# Designing a nanobody against a DUF1320 protein

The target was a DUF1320 domain-containing protein from Paenibacillaceae, possibly a single domain of it.

Target sequence: MANKILTTETYHEEVRGRLGVTEDVISNVDIDALSVLPIAEAKVIADVPDYAELVDDDRNYVYAAAVNMVAAILAPSMTARIAKSKKDFDFSIENQVVDWRARGIQLVDDAYALIDLISTVTPSADAPIFGVAGPTRFKERRRC

Its site was a helical surface with an adjoining loop. The binder was a 112-residue nanobody, numbered sequentially rather than by an antibody scheme.

Starting binder: EVQLVESGGGLVQAGGSLRLSCVASGITANIDYMAWYRQPPGNERDWVATILFDLTIYADSVKGRFTVSRDNAKNTLYLQMNSLEPEDTATYYCWDSVFFIWGQGTLVTVSS

Co-folded model of the target and the binder:
């Protein structure tokens, strides 16, 4: 299956860089999985339907947004993936435990900050946020 | 023990509606990434919709007709299916990426 946005050969390392891990933890196959990469791209394309026509900085923004979205999809499973990749029980870095839920939410927010920089994108707001002085550019897009 | 249990499937006429539920038992309360997939008879499993934190993401074939949502107090993922077509006939599965588990599925049959 051909990627729609992440078409350079560097995107695997860029995703791993967002998560701060090596290939032992997140392989190229993990990134390219049908539950990960195509869904991340589908979300970015829903917000940036003219992605294929973007040039210059706009192309770099949509590319970086897709990298962040792939990493965000992987974030909820990172604790389990790190545990599976270790071969011994030495946890000498316990004080450096990453809050993967918070990291994943940050990656989504960063993806939308990048999308908002794209010159052809009109920010979408589904409903007003009552009584809130609010985040700068990311109003809550979905409320559950 | 972690389990996902789908329900709400059945026979419905084209143009009708159904609401599927996926109850997650044995999971801590956060539904950070869960998805609906479907497997039409004799075909491969297709992605339908995903919740990622507060985002909802839809396959093109269901966009505008299906709505995914969650109730964290009940550990339940929902799929509201409107304007159903015979091509929506499939077994619907929920999937959880934190524990890498599938539910056992609920059958939806849409008759013309």
């Amino acid at each position: 299956m051909a990627n729609k946005i992440l078409t350079t050969e560097t995107y695997h390392e860029e995703v791993r860089g967002r998560l701060g891990v090596t290939e032992d933890v997140i392989s190229n196959v993990d990134i390219d999985a049908l539950s990960v990469l195509p869904i991340a791209e589908a979300k970015v394309i829903a917000d940036v339907p003219d992605y294929a026509e973007l040039v210059d900085d706009d192309r770099n923004y949509v590319y970086a947004a897709a990298v962040n979205m792939v990493a965000a999809i992987l974030a909820p499973s990172m604790t389990a993936r790190i545990a599976k990749s270790k071969k011994d029980f030495d946890f000498s870095i316990e004080n450096q435990v990453v809050d993967w839920r918070a990291r994943g939410i940050q990656l989504v927010d960063d993806a939308y900050a990048l999308i908002d920089l794209i010159s052809t994108v009109t920010p979408s707001a589904d409903a007003p946020i009552f009584g809130v002085a609010g985040p700068t550019r990311f109003k809550e897009r979905r409320r559950c | 023990e972690v389990q996902l249990v789908e329900s709400g499937g059945g026979l419905v006429q084209a143009g009708g509606s159904l609401r599927l539920s996926c109850v997650a038992s044995g999971i801590t309360a956060n539904i950070d990434y869960m998805a609906w997939y479907r497997q039409p008879p004799g075909n491969e499993r297709d992605w339908v919709a995903t919740i990622l934190f507060d985002l909802t993401i839809y396959a093109d074939s269901v966009k505008g007709r299906f709505t995914v949502s969650r109730d964290n107090a009940k550990n339940t993922l929902y799929l509201q299916m409107n304007s159903l077509e015979p091509e929506d006939t499939a077994t619907y599965y929920c999937w959880d990426s934190v524990f890498f588990i599938w539910g056992q599925g609920t059958l939806v049959t849409v008759s013309s």

All structures and binding effects here came from computation, not measurement. Each candidate was built on, and compared with, the current lead, initially the starting binder.

## L55I/I57W/W95Y/F100Y

In CDR2, Leu55 touched target Lys43, Met69, Val108 and Tyr112, and Ile57 touched target Ile39, Ala42 and Lys43. In CDR3, Trp95 met target Ser35, and Phe100 target Ser77 and Arg81. The binder bearing these mutations was predicted to engage the target more tightly, and became the lead.

Trp57 kept its predecessor's contacts, reached target Ile73 and hydrogen-bonded to the Ile39 backbone. Tyr100 hydrogen-bonded to target Arg81, Tyr95 stayed on Ser35, and Ile55 retained only Val108 and Tyr112. The larger indole may have covered the hydrophobic surface better, though no mutation was isolated.

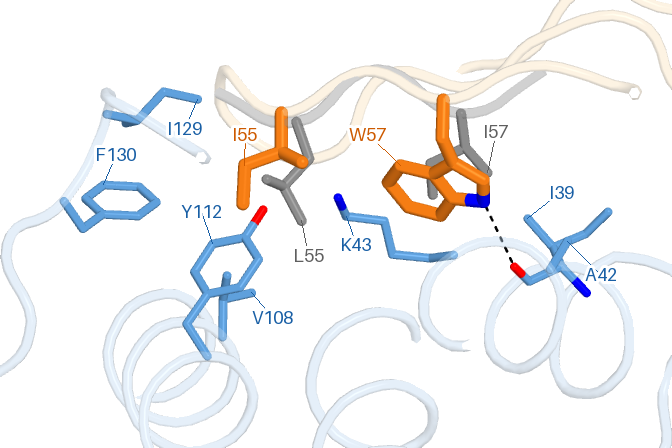
L55I and I57W near target Ile39, Lys43, Val108 and Tyr112, with old side chains gray, new ones orange and target residues blue. The close-ups each come from a single predicted structure, whose polar contacts are dashed; the description keeps to bonds found in a majority of the models.

## D32N/Y33S

In CDR1, Asp32 touched target Pro76 and formed a salt bridge with Arg101. Tyr33 lay against target Ile73 and Pro76 and hydrogen-bonded to the Ser35 backbone. With both mutations, the complex was expected to be far less stable.

Asn32 only grazed target Pro76, and Ser33 kept Pro76 alone. Losing charge and ring together probably explained the drop.

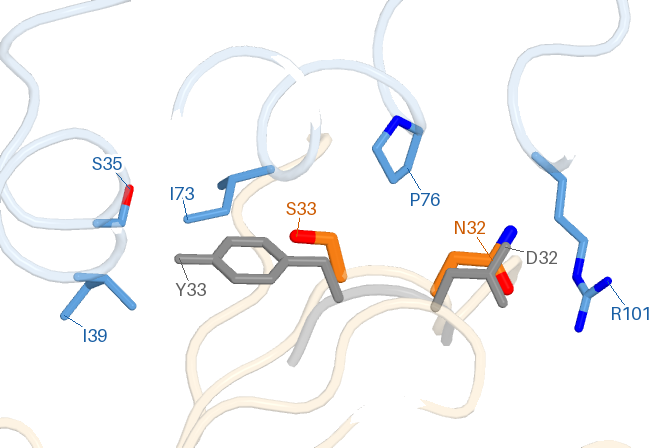
D32N and Y33S near target Ser35, Ile73, Pro76 and Arg101.

## L52R/F53Y

In CDR2, Leu52 touched target Ala72 and Ile73, while Phe53 nestled among target Pro76, Arg101, Gly104, Ile105 and Val108. Predicted binding fell sharply.

No reliable pose emerged. A charge or hydroxyl may have been costly to bury in this largely nonpolar patch.

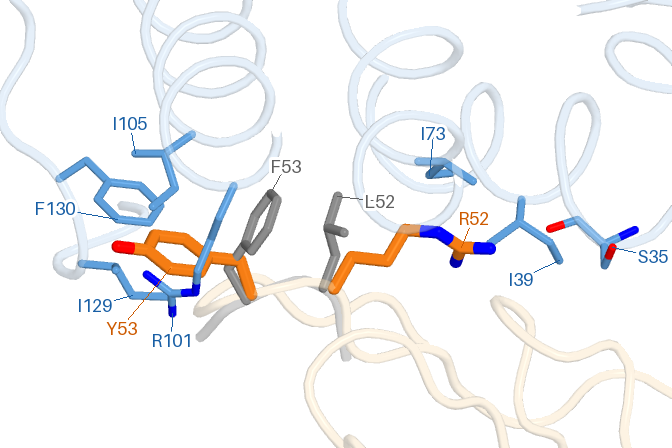
L52R and F53Y overlaid on the lead's pose, near target Ile73, Arg101 and Ile105.

## Y33W/Y95H

Tyr33 contacted target Ser35, Ile73 and Pro76, and Tyr95 rested on Ser35. In terms of modelled binding, this pair was a large step backward.

Trp33 added target Val36 but lost the backbone hydrogen bond, and His95 hardly reached Ser35. The indole may have fitted poorly, or histidine covered too little.

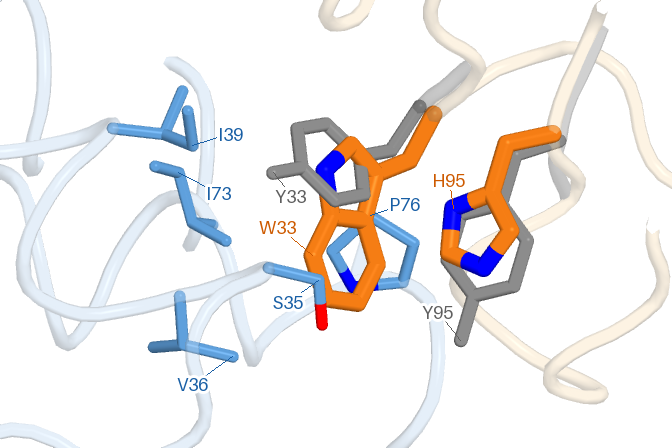
Y33W and Y95H near target Ser35, Val36, Ile73 and Pro76.

## D32Y/Y33N/T50A/I55L

Asp32 paired with target Arg101, and Tyr33 covered Ile73 and Pro76. In CDR2, Thr50 touched target Ile39, and Ile55 target Val108 and Tyr112. This candidate was predicted to grip less tightly than the current lead.

Tyr32 leaned on target Arg101 without a salt bridge, Asn33 hydrogen-bonded to the Ile73 backbone, Ala50 scarcely met Ile39, and Leu55 regained Lys43. The new contacts apparently could not repay the lost charge pairing and packing.

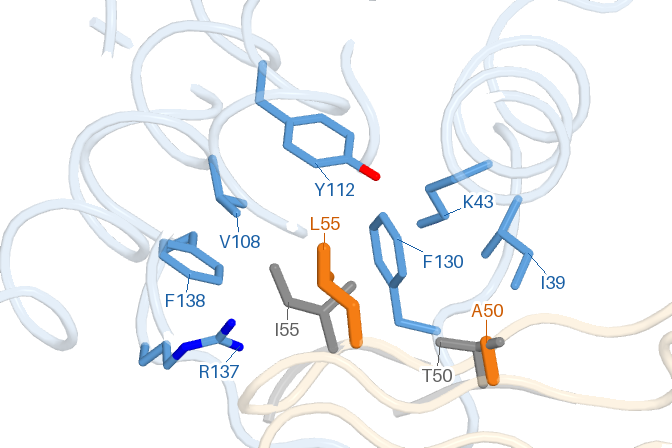
T50A and I55L near target Ile39, Lys43, Val108 and Tyr112.

## Y33L/L52R/I55W/W57L

Tyr33, Leu52 and Trp57 all bordered target Ile73, while Ile55 sat on target Val108 and Tyr112. With these mutations, the modelled complex was much less stable.

It had no dependable pose. Arginine at binder position 52 was again a suspect, but the three changes in size could also have contributed.

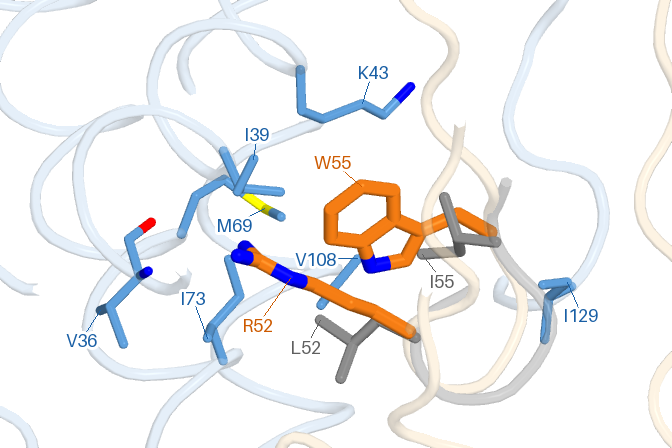
L52R and I55W overlaid on the lead's pose, near target Ile39, Lys43, Ile73 and Val108.

## Y33F/S97G

Tyr33 still hydrogen-bonded to the target's Ser35 backbone, which residue Ser97 of CDR3 only brushed. Predicted binding went up, and this candidate became the lead.

Phe33 gave up that bond but added target Ile39 to Ile73 and Pro76, while Gly97 skimmed Pro76 and Ser77. Binder Tyr37 and Tyr95 gained hydrogen bonds to the target's Leu34 backbone and Ser35, respectively, although Tyr100 lost its bond to Arg81. A nonpolar ring may have suited its neighbors better, or glycine let the loop settle.

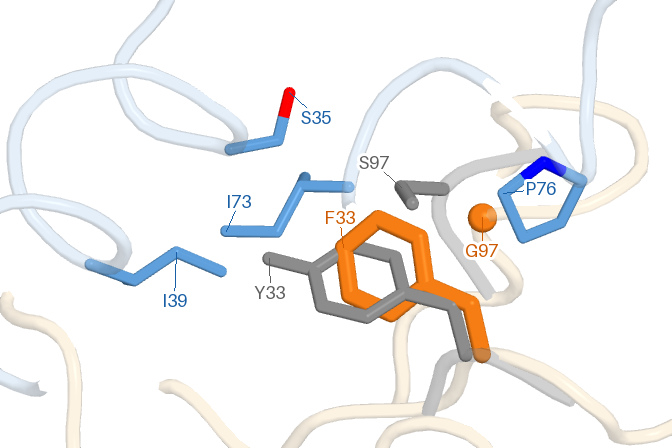
Y33F and S97G near target Ser35, Ile39, Ile73 and Pro76.

## F53P/V98T

Phe53 occupied the patch around target Ile105, whereas Val98 in CDR3 only grazed target Pro76, Ser77 and Ala80. For computed binding, the pair was a major setback.

No convincing pose was found. Proline was the likelier cause, since it removed a well-packed aromatic ring and constrained the backbone.

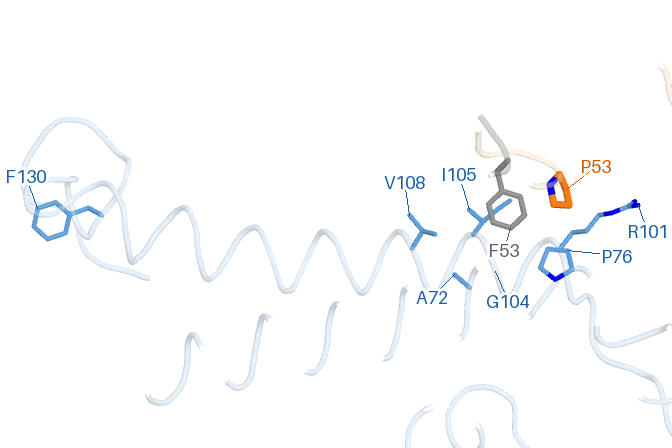
F53P near target Pro76, Arg101, Gly104, Ile105 and Val108.

## Y95F/Y100R

Tyr95 hydrogen-bonded to target Ser35, and Tyr100 lay against target Ser77 and Arg81. This binder was predicted to engage about as tightly as the current lead, which was retained.

Phe95 still touched target Ser35, without the bond. Arg100 formed a salt bridge with target Asp30 but approached the positive Arg81, so attraction and repulsion may have cancelled.

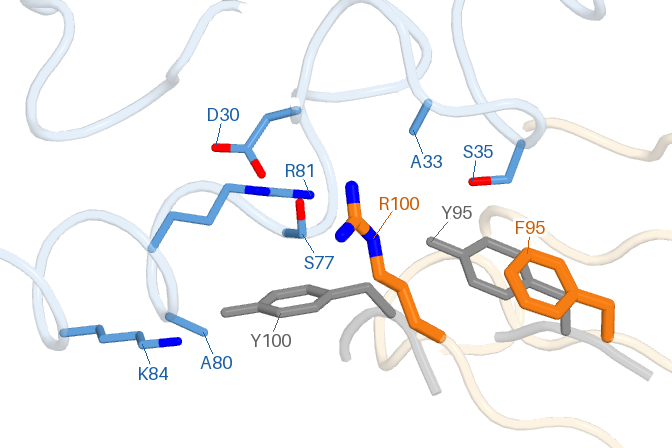
Y95F and Y100R near target Asp30, Ser35, Ser77 and Arg81.

## D54E/Y95R

Asp54 in CDR2 had no lasting target contact, while Tyr95 bonded to target Ser35. With these mutations, the complex was expected to be less stable.

Glu54 also made no consistent contact, Arg95 hardly touched target Ser35, and binder Tyr37 lost its bond to target Leu34. A flexible, charged chain probably covered this loop less well than a ring.

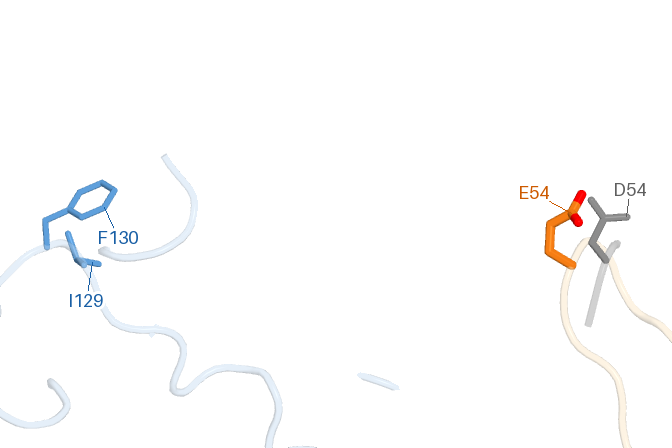
D54E near target Ile129 and Phe130.

## F53G/I55L/W57I/Y100F

Phe53 and Ile55 shared target Val108, Trp57 lay along target Ile39, Ala42, Lys43 and Ile73, and Tyr100 met target Ser77 and Arg81. Modelled binding dropped steeply.

The binder could not be placed reliably. Three mutations restored starting residues, which pointed toward the missing side chain at 53, perhaps compounded by losing the indole at 57.

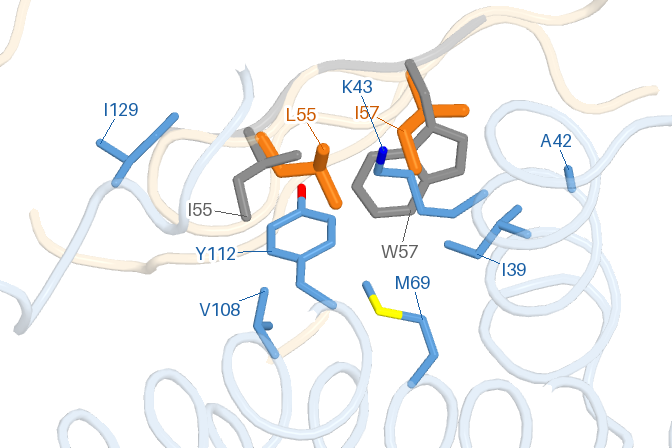
I55L and W57I overlaid on the lead's pose, near target Ile39, Lys43, Met69 and Val108.

## I31L/Y100L

Ile31 in CDR1 made no persistent target contact, and Tyr100 rested on target Ser77 and Arg81. In terms of predicted binding, the pair was an improvement, and was carried forward.

Leu31 likewise stayed off the target, and Leu100 kept the same partners. Binder Ile55 gained target Lys43, while Asp32 lost Pro76. These small shifts did not clearly explain the gain.

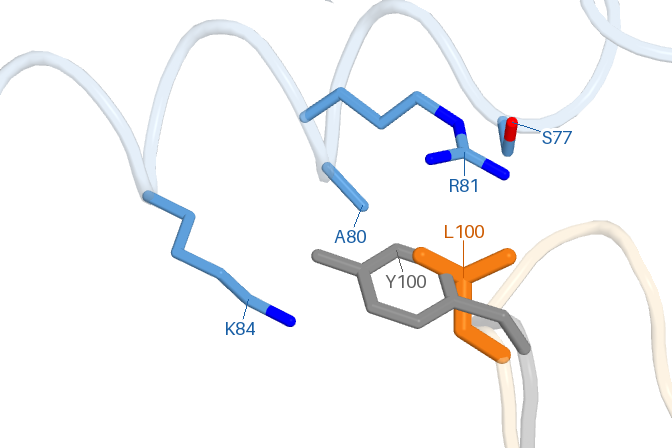
Y100L near target Ser77, Ala80, Arg81 and Lys84.

## W57D/V98N

Trp57 spanned target Ile39, Ala42, Lys43 and Ile73, while Val98 lightly touched target Pro76, Ser77 and Ala80. This candidate was predicted to hold the target far less tightly.

Asp57 formed a salt bridge with target Lys43 but abandoned the other partners, and Asn98 remained peripheral. An ion pair seemingly could not replace broad hydrophobic packing and a backbone hydrogen bond.

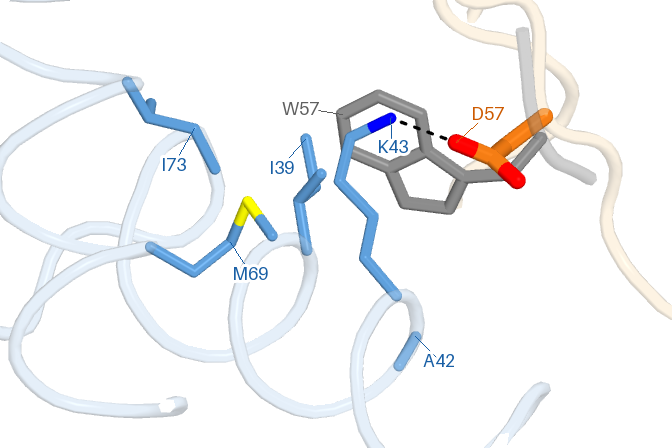
W57D near target Ile39, Ala42, Lys43 and Ile73.

## F53W/G97E

Phe53 sat between target Pro76 and Val108, and Gly97 skimmed target Pro76 and Ser77. With both mutations, the computed complex was much less stable.

The pose shifted: Trp53 had no stable target contact, and Glu97 hydrogen-bonded to target Ser35. The indole may have been too large for the patch, or glutamate may have displaced the binder.

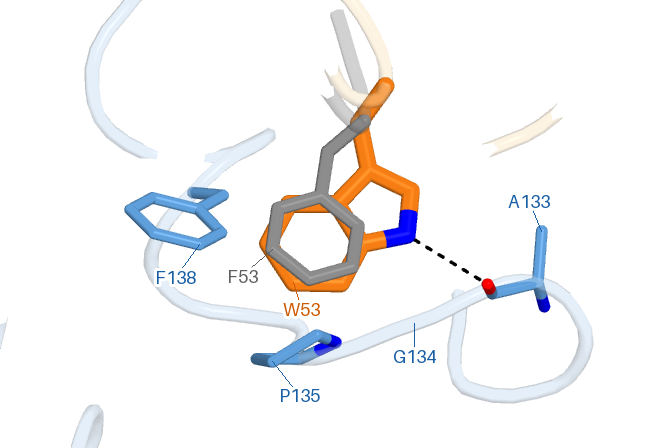
F53W with the earlier binder overlaid on the new pose, near target Ala133, Gly134, Pro135 and Phe138.

## F33V/F53R/Y95N/V98Y

Phe33 covered target Ile39, Ile73 and Pro76, Phe53 the Ile105 patch, and Tyr95 Ser35, while Val98 hovered near target Ala80. Predicted binding fell heavily.

No trustworthy pose remained. Removing three contacting rings, with a charge replacing Phe53, plausibly dismantled the interface.

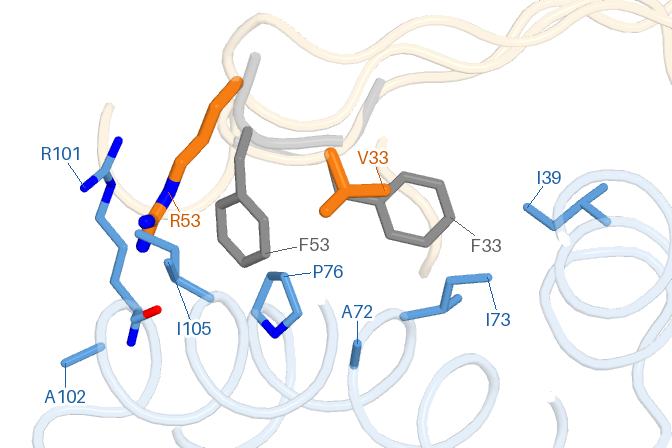
F33V and F53R overlaid on the lead's pose, near target Ile39, Ile73, Pro76 and Arg101.

## What this target wants from a binder

The best design was the I31L/Y100L candidate, carrying I31L/Y33F/L55I/I57W/W95Y/S97G/F100L relative to the start. It was predicted to bind far better than the starting binder, with a confidently modelled interface.

Final binder: EVQLVESGGGLVQAGGSLRLSCVASGITANLDFMAWYRQPPGNERDWVATILFDITWYADSVKGRFTVSRDNAKNTLYLQMNSLEPEDTATYYCYDGVFLIWGQGTLVTVSS

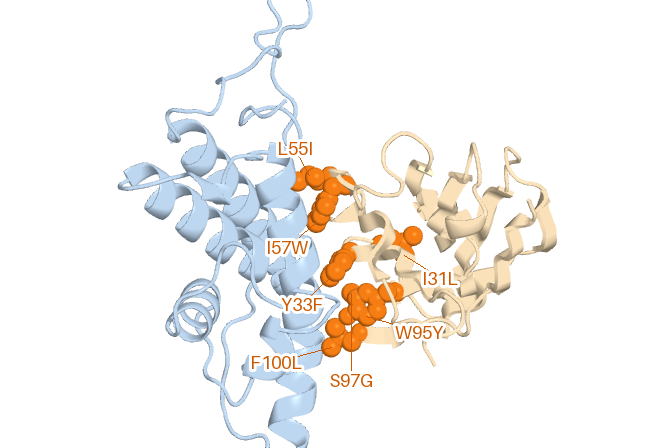
The whole final complex, with the target pale blue, the binder pale orange and side chains differing from the start as orange spheres.

Although mutations always came in groups, the predictions favored a hydrophobic core on the binder: Phe53 against target Pro76, Gly104, Ile105 and Val108, Phe33 over Ile39, Ile73 and Pro76, and Trp57 along Ile39, Ala42 and Lys43. Binder Leu52, Ile55 and framework Trp47 extended that nonpolar face.

At the rim, they favored binder Asp32 opposite target Arg101, framework Tyr37 beside Leu34, and tyrosine or phenylalanine at 95 against Ser35. Position 100 appeared tolerant, with leucine in the best design.

The predictions disfavored every candidate that replaced Phe53, removed the charge at 32, put arginine at 52, shrank Trp57, or gave 33 a non-aromatic residue or tryptophan. They also argued against trading broad packing for a new salt bridge.